Researcher: The binder covers a surface of pseudoazurin made mostly of loops, with some helix. The target comes from Alphaproteobacteria, and the binder is an antibody Fv.

Target sequence: MSHPITRRTALVTVAASALLAALPRQTLAATTHEIQMLNQHPDDRKLKMVFYPRIVVAEPGDTISFVATDKGHNSQSVDGMAPEGAEGWKGKINAAVEVTLDKPGFYGFQCAPHAAMGMVGLVIVKGEGMMDNLDAAKAVKQRGKAEGAWNDIWAEFEGMDLGA

Starting design: VH: QVQLQESGPGLVKPSQTLSLTCSFSGFSLEDDPKSVGWIRQPSGKGLEWLAHIDWDDDKYYNPSLKSRLTISKDTSKNQVSLKITSVTAADTAVYFCARGLYHSGPDDDWGQGTLVTVSS VL: DIQMTQSTSSLSASVGDRVTITCRASQDIDGFVSWYQQKPGKAVKLLIYYADVLESGVPSRFSGSGSGTDYTLTISSLQQEDFATYFCLQTHSTTLTFGQGTKLEIK

A model of the two together, with the target as the first chain:
């Protein structure tokens, strides 16, 4: 894209300022995304030990609220599945967890006692640089039924149109 | 509400096959994320896990006994069964069925147990 | 296979005592330990799951702790109804292993 000319900068700056002022800045009124921790998927009885939904698309500054709907579950970060510099979380068993996610990218989470049974999920925070940690996130070693669950999550992501 | 009840022969002769049935109520194997399995306890001794089966028919066996064990389920009858072949006096024990052992989580349920004696 | 060792087979204590029962795994089991109570004539009862989570309806005097290979069950103030045999169970493997049990007897 061409650079604005310096003498035209006053008009371009005024027009750009007016365009920025006229564009609704979607203030990050904190959208809260609920994720239930369940013994069984409500729409597919063959899926046990699940987060519902298991994939959430969020904006920077959104809150993820993990609800302790069924007993015996927690939510915690998967090591290596977070944007660089993002803080992780580790909820206690049976406790609700709320996290606010600011950095664009891929945030993997799991239920620690049930991860090998496939109880895993993903938050995708949209924005500039969101793809930066994708390859690292996909490379994290998985065990048991988690390997298949992550393959399905990544396939579902690849079918999404996030406009990023 | 969840109840499990073991039934078995009481007395079995050496070299025969021991057959046990766990009948349960208050849950269905199709709707339940928890496995059902078998544990035994010889008189005056500790608990020994034998086998469990989960809702998707995955089966797990105690490695030291695996060649003698067969676990199966009948989902329509709410039953899980265990066979132990070639029994000896060492198989004399109280046999329990239990729900939830594999899944490191709350709400385990155990039957009261049934005594099986292996004697000539 | 993962072995679970409860080195104390029998423990004597008085009502009101603090009691600690230990269980050692032959390898790191990452908190995949449950604790059970067995009394004659009663169903086996889950006390603690995932190393330190108290089962619903179990008195708060029971607690679990530990990491890696070493795990403990603690009864903070022993009650008359707590005299029983206690077992740990590892659930890290798909093949499960109990400890040998620790019988808690009245002194």
């Amino acid at each position: 894209m061409s650079h604005p000319i310096t003498r035209r900068t006053a008009l371009v700056t005024v027009a750009a300022s007016a365009l920025l002022a006229a564009l609704p800045r979607q203030t990050l009124a904190a959208t809260t995304h609920e994720i239930q921790m369940l013994n069984q998927h409500p729409d597919d009885r063959k899926l046990k030990m699940v987060f519902y939904p298991r994939i959430v698309v969020a904006e920077p500054g959104d809150t993820i609220s993990f609800v302790a709907t069924d007993k015996g579950h927690n939510s915690q970060s998967v090591d290596g599945m977070a944007p660089e510099g993002a803080e992780g979380w580790k909820g206690k068993i049976n406790a609700a967890v709320e996290v606010t996610l600011d950095k664009p990218g891929f945030y993997g989470f799991q239920c620690a006692p049930h991860a090998a049974m496939g109880m895993v999920g993903l938050v995708i925070v949209k924005g500039e640089g969101m793809m930066d940690n994708l390859d690292a996130a996909k490379a994290v070693k998985q065990r048991g039924k988690a390997e298949g669950a992550w393959n399905d999550i990544w396939a579902e992501f690849e079918g999404m149109d996030l406009g990023a | 509400q969840v109840q499990l009840q073991e039934s078995g022969p009481g007395l079995v002769k050496p070299s025969q096959t021991l057959s046990l049935t766990c009948s349960f109520s208050g849950f269905s194997l199709e709707d339940d994320p928890k496995s059902v399995g078998w544990i035994r306890q010889p008189s005056g001794k500790g608990l020994e896990w034998l086998a469990h089966i989960d809702w998707d028919d995955d089966k797990y066996y105690n490695p030291s006994l695996k060649s003698r064990l067969t676990i199966s389920k009948d989902t329509s009858k709410n039953q899980v069964s265990l066979k132990i072949t070639s029994v000896t006096a060492a198989d004399t024990a109280v046999y329990f069925c239990a729900r939830g052992l594999y899944h490191s989580g709350p709400d385990d349920d155990w039957g009261q147990g049934t005594l099986v004696t292996v004697s000539s | 296979d993962i072995q679970m060792t409860q080195s104390t087979s029998s423990l004597s204590a008085s009502v009101g005592d603090r009691v600690t029962i230990t269980c050692r795994a032959s390898q790191d089991i990452d908190g995949f330990v449950s604790w059970y109570q067995q009394k004659p004539g009663k169903a086996v009862k889950l006390l603690i799951y995932y190393a330190d989570v108290l089962e619903s309806g179990v008195p708060s005097r029971f607690s679990g702790s530990g990491s890696g290979t070493d795990y403990t069950l603690t009864i903070s103030s022993l009650q008359q109804e707590d005299f029983a045999t206690y077992f740990c169970l590892q659930t890290h493997s798909t093949t499960l292993t109990f400890g040998q049990g620790t019988k808690l007897e009245i002194k």

Modeller: Numbering runs sequentially along each chain. Binder residues are marked VH or VL, and unmarked ones belong to the target. Nothing here has been made or assayed, so every structure and outcome is a prediction. Each mutant is built on the running best and compared with it.

Researcher: What do VH D31E in CDR-H1 and VH W55Q in CDR-H2 do?

Modeller: The mutant ranks far worse, with no reliable pose. In the starting design, VH D31 forms a salt bridge with R45 and VH W55 rests against K48. Glutamate keeps the charge but lengthens the reach, while glutamine gives up the aromatic face. Either could be responsible.

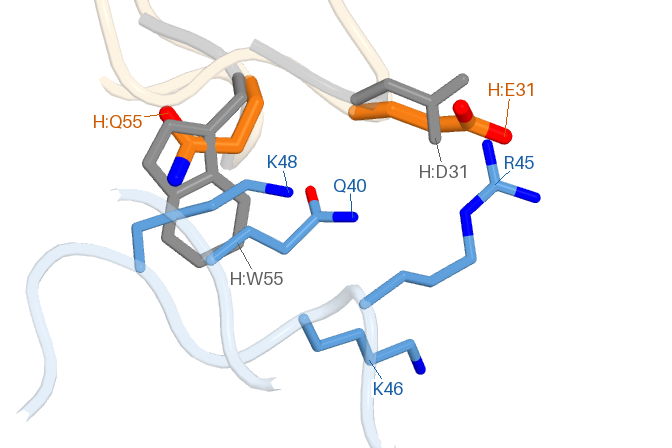
VH D31E and VH W55Q overlaid on the earlier pose near R45 and K48, with old side chains gray, new ones orange and target residues blue. Dashes in these pictures mark polar contacts in a single prediction; some don't hold up in repeat predictions, and the text doesn't count them.

Researcher: And VH S104N in CDR-H3 with VL V53P in CDR-L2?

Modeller: This pair ranks better and becomes the running best. VH S104 only grazes P113 and H114, whereas the longer asparagine hydrogen-bonds to the backbone of P113. VL P53 packs against I93 as the valine does, though VL Y49 loses its own contact there. The new bond plausibly helps, but neither mutation appears alone.

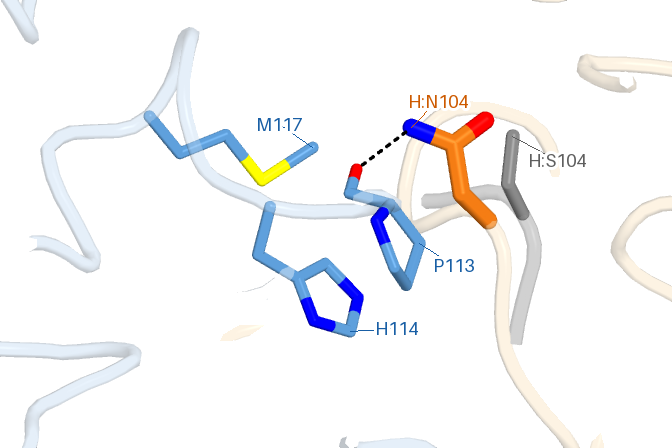
VH S104N beside P113, H114 and M117.

Researcher: What about VH D107S, in CDR-H3?

Modeller: It ranks far worse, and the binder cannot be placed with confidence. VH D107 pairs with the positive K71, and serine is shorter and uncharged. That suggests the salt bridge helps anchor the loop.

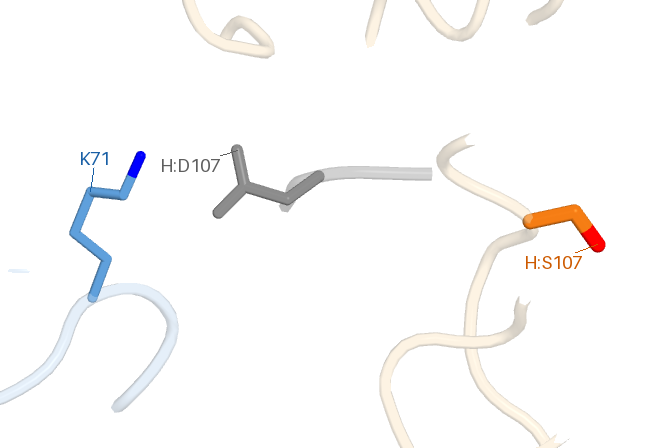
VH D107S overlaid on the earlier pose near K71.

Researcher: Suppose VH Y102D in CDR-H3 comes with VL P53F.

Modeller: Together they rank far worse, leaving the pose uncertain. VH Y102 lies against M117 and VL P53 against I93. Aspartate is a poor partner for a greasy methionine, and phenylalanine may be too bulky for the proline's place. Their effects cannot be separated.

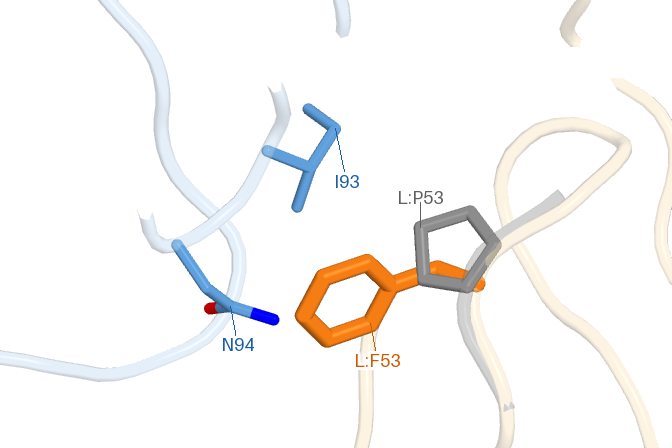
VL P53F overlaid on the earlier pose near I93 and N94.

Researcher: How does VH P106V fare in CDR-H3?

Modeller: Far worse than the running best. The proline fits against K71 and G72, but valine keeps only K71. New packing of VH H103 on M117 and VL F32 on A112 does not compensate. Proline's ring may both shape the loop and nestle against the glycine.

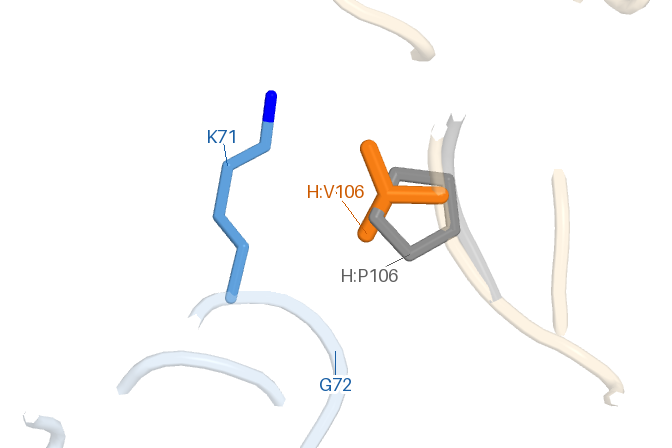
VH P106V beside K71 and G72.

Researcher: Take VH N104T with the framework mutation VL Y49R.

Modeller: That mutant ranks far worse and has no trustworthy pose. VH N104 hydrogen-bonds to the backbone of P113, and VL Y49 to N94. Threonine may be too short for its bond, and arginine brings positive charge toward a surface already rich in it. Either might explain the drop.

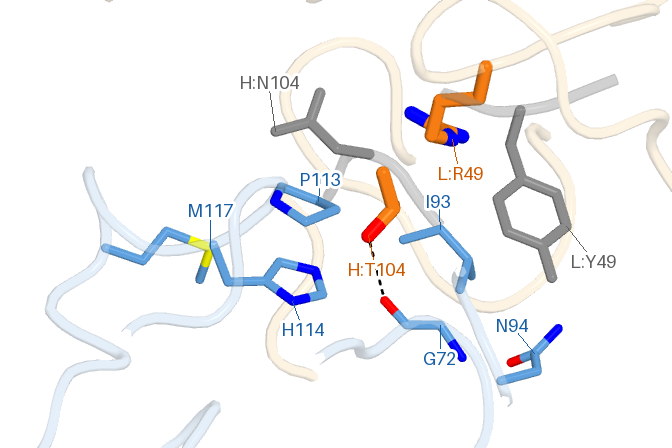
VH N104T and VL Y49R with nearby G72, I93, N94, P113 and H114.

Researcher: What happens with VH W55K?

Modeller: The ranking is far worse. Tryptophan packs against K48, while lysine finds no stable partner and may be repelled. Elsewhere, VH Y102 leaves M117 and VH D107 loses its bridge to K71, although VL H92 gains a backbone hydrogen bond with R143. The binder seems to shift without that ring.

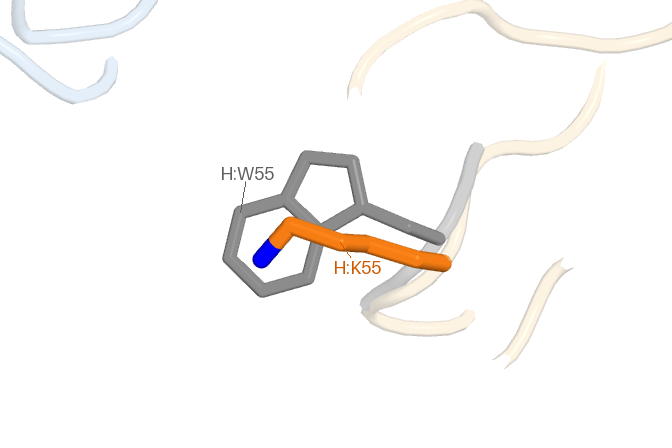
VH W55K, with the old binder overlaid on the new pose and no target residue near enough to draw.

Researcher: And VH D58Q in CDR-H2 with VH D107Y?

Modeller: These rank far worse, with no dependable placement. VH D58 bridges to K145 and VH D107 to K71, and both replacements are neutral. This fits the earlier serine result at VH 107, so it says little about VH 58 alone.

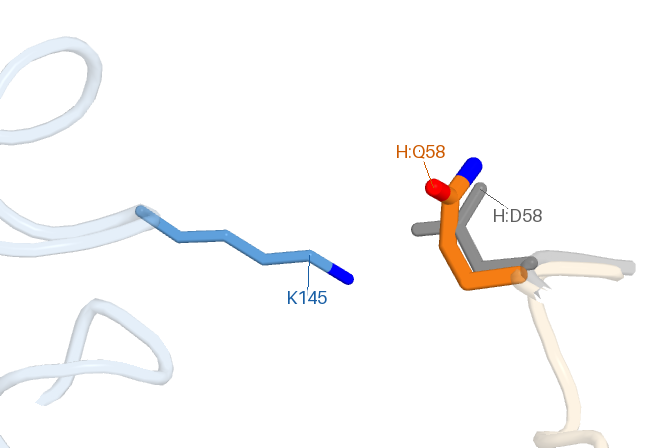
VH D58Q overlaid on the earlier pose near K145.

Researcher: How about VH D54E in CDR-H2 and VL Y50M in CDR-L2?

Modeller: The combination ranks far worse. Glutamate does form a salt bridge with K145, which VH D54 hardly reaches. However, VL Y50 covers I93, A112 and P113, and methionine misses A112. The bridge from VH D107 to K71 also disappears. Gaining a charge pair is not enough here.

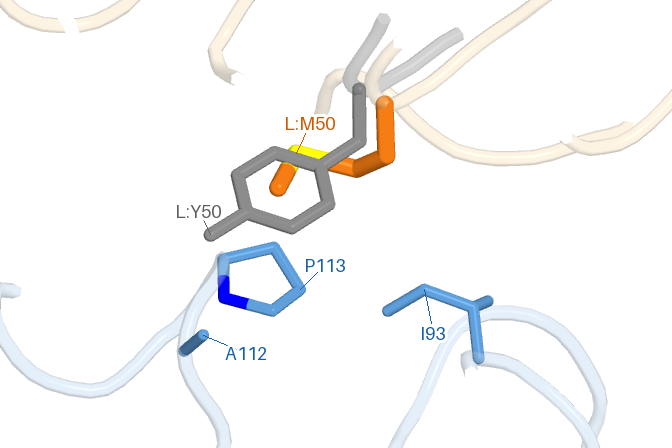
VL Y50M beside I93, A112 and P113.

Researcher: What does VL Y50L do alone?

Modeller: It too ranks far worse. Like methionine, leucine keeps I93 and P113 but loses A112, and VH D107 again parts from K71. Hydrophobicity alone seems insufficient: tyrosine's broad ring probably spans this patch and steadies the pose.

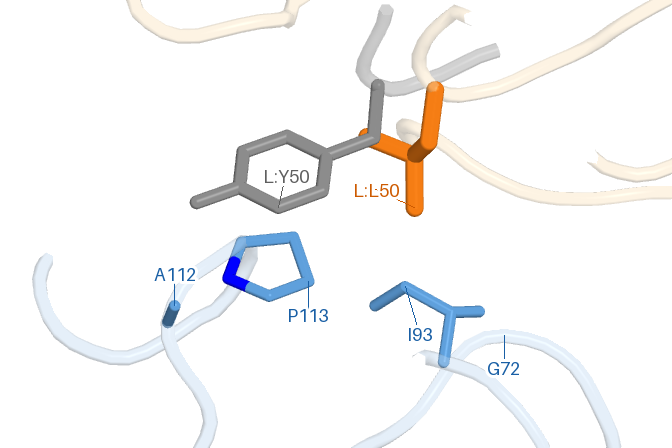
VL Y50L beside G72, I93, A112 and P113.

Researcher: Consider VH P33S in CDR-H1 with VH H103N in CDR-H3.

Modeller: The mutant ranks better and is carried forward. VH P33 touches K48 and M49, while serine keeps only K48. VH N103 retains the histidine's packing on M49 and its backbone hydrogen bond with H114. VH W55 now reaches M117 too. Smaller side chains may let the loops settle closer, but neither mutation can be credited separately.

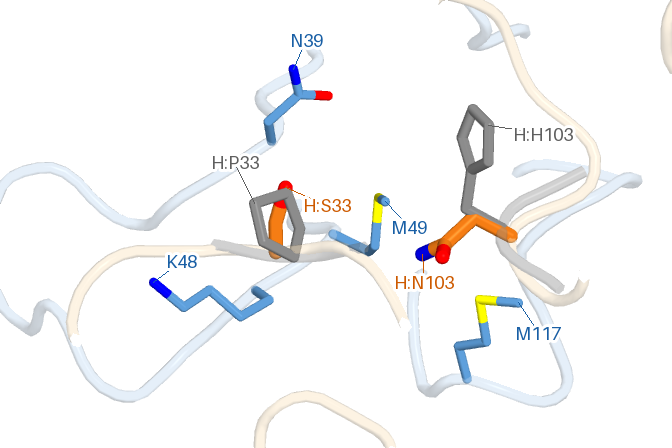
VH H103N and VH P33S near N39, K48, M49 and M117.

Researcher: And VH D31A with VL F32T in CDR-L1?

Modeller: This one ranks far worse. VH D31 has a salt bridge with R45 and a backbone hydrogen bond with K48, whereas alanine just brushes Q40. Threonine scarcely meets P113, where VL F32 packs. VL Y49 gains I93 and VL H92 packs against R143, but losing the charge, the ring or both apparently matters more.

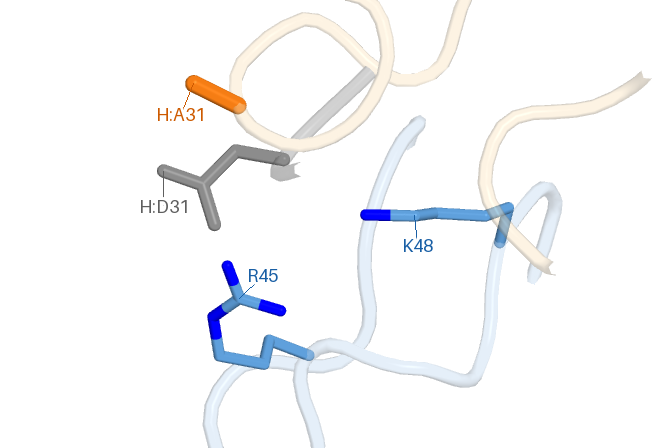
VH D31A near R45 and K48.

Researcher: What comes of VL F32H?

Modeller: It ranks better, giving a new running best. Histidine preserves the phenylalanine's packing on P113 and adds a hydrogen bond to the backbone of A112. As the only mutation, it gets the credit, probably because it offers a flat ring and a polar nitrogen together.

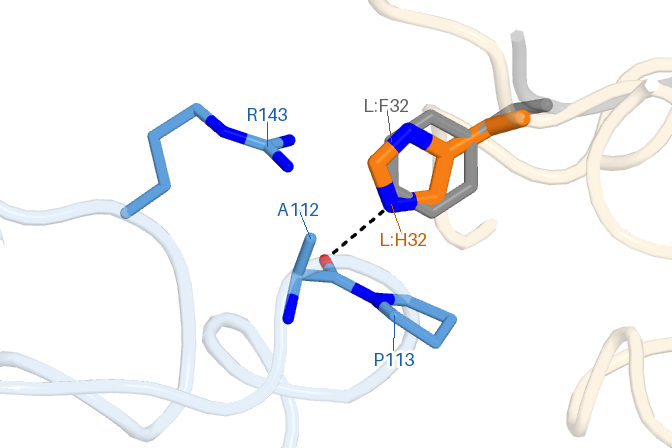
VL F32H beside A112, P113 and R143.

Researcher: How do VH S33R and VL Y49L compare?

Modeller: They rank far worse, and no clear pose emerges. VH S33 now sits against N39 and K48, where a long, positive arginine could be crowded or repelled. Leucine lacks the hydroxyl that VL Y49 can offer N94. The cause could be either or both.

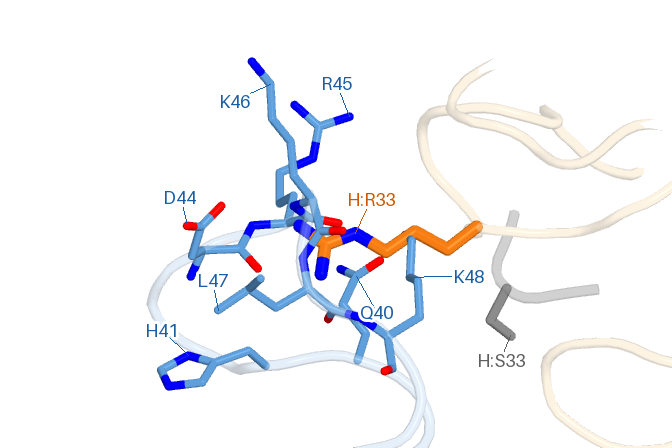
VH S33R overlaid on the earlier pose near Q40, R45, K46 and K48.

Researcher: What about VH W55Y with VH D58W?

Modeller: Again the mutant ranks far worse. VH W55 spans K48, M49 and M117, but the smaller tyrosine holds only K48. At VH 58, tryptophan trades the salt bridge with K145 for a glancing touch. Both losses may contribute.

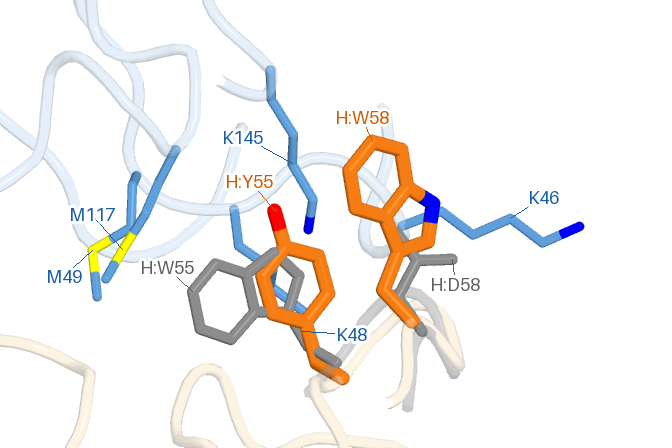
VH W55Y and VH D58W near K48, M49, M117 and K145.

Researcher: Which design comes out best overall?

Modeller: The one carrying VH P33S, VH H103N, VH S104N, VL F32H and VL V53P. It ranks far better than the start and has a confidently predicted interface, although the bond from VH N104 to P113 is not among its steady contacts.

Final design: VH: QVQLQESGPGLVKPSQTLSLTCSFSGFSLEDDSKSVGWIRQPSGKGLEWLAHIDWDDDKYYNPSLKSRLTISKDTSKNQVSLKITSVTAADTAVYFCARGLYNNGPDDDWGQGTLVTVSS VL: DIQMTQSTSSLSASVGDRVTITCRASQDIDGHVSWYQQKPGKAVKLLIYYADPLESGVPSRFSGSGSGTDYTLTISSLQQEDFATYFCLQTHSTTLTFGQGTKLEIK

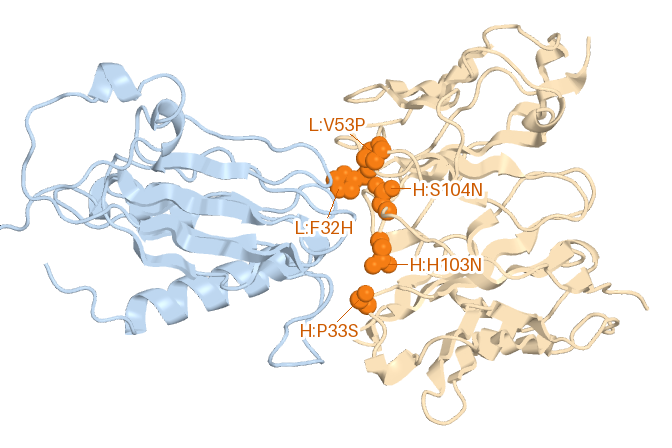
The whole final complex, with the target pale blue, the binder pale orange and side chains that differ from the start as orange spheres.

Researcher: So what does this target want from a binder?

Modeller: The predictions favor acidic side chains facing its basic ones: VH D31 at R45, VH D107 at K71, and VH D54, VH D56 and VH D58 around K145. They favor rings on its nonpolar patches: VH W55 across K48, M49 and M117, VH Y102 on M117, VL Y50 across I93, A112 and P113, and VH P106 against K71 and G72. Polar groups suit the exposed backbone, most clearly VL H32 at A112, with VH N103 at H114, while VL Y49 meets N94.

They disfavor neutralizing VH D107, replacing VH P106 with valine, swapping VL Y50 for a non-aromatic residue, or putting lysine at VH 55. On the weaker evidence of paired mutations, keep the other aspartates, keep VH 33 and VL 53 compact, and avoid adding arginine against this already positive surface.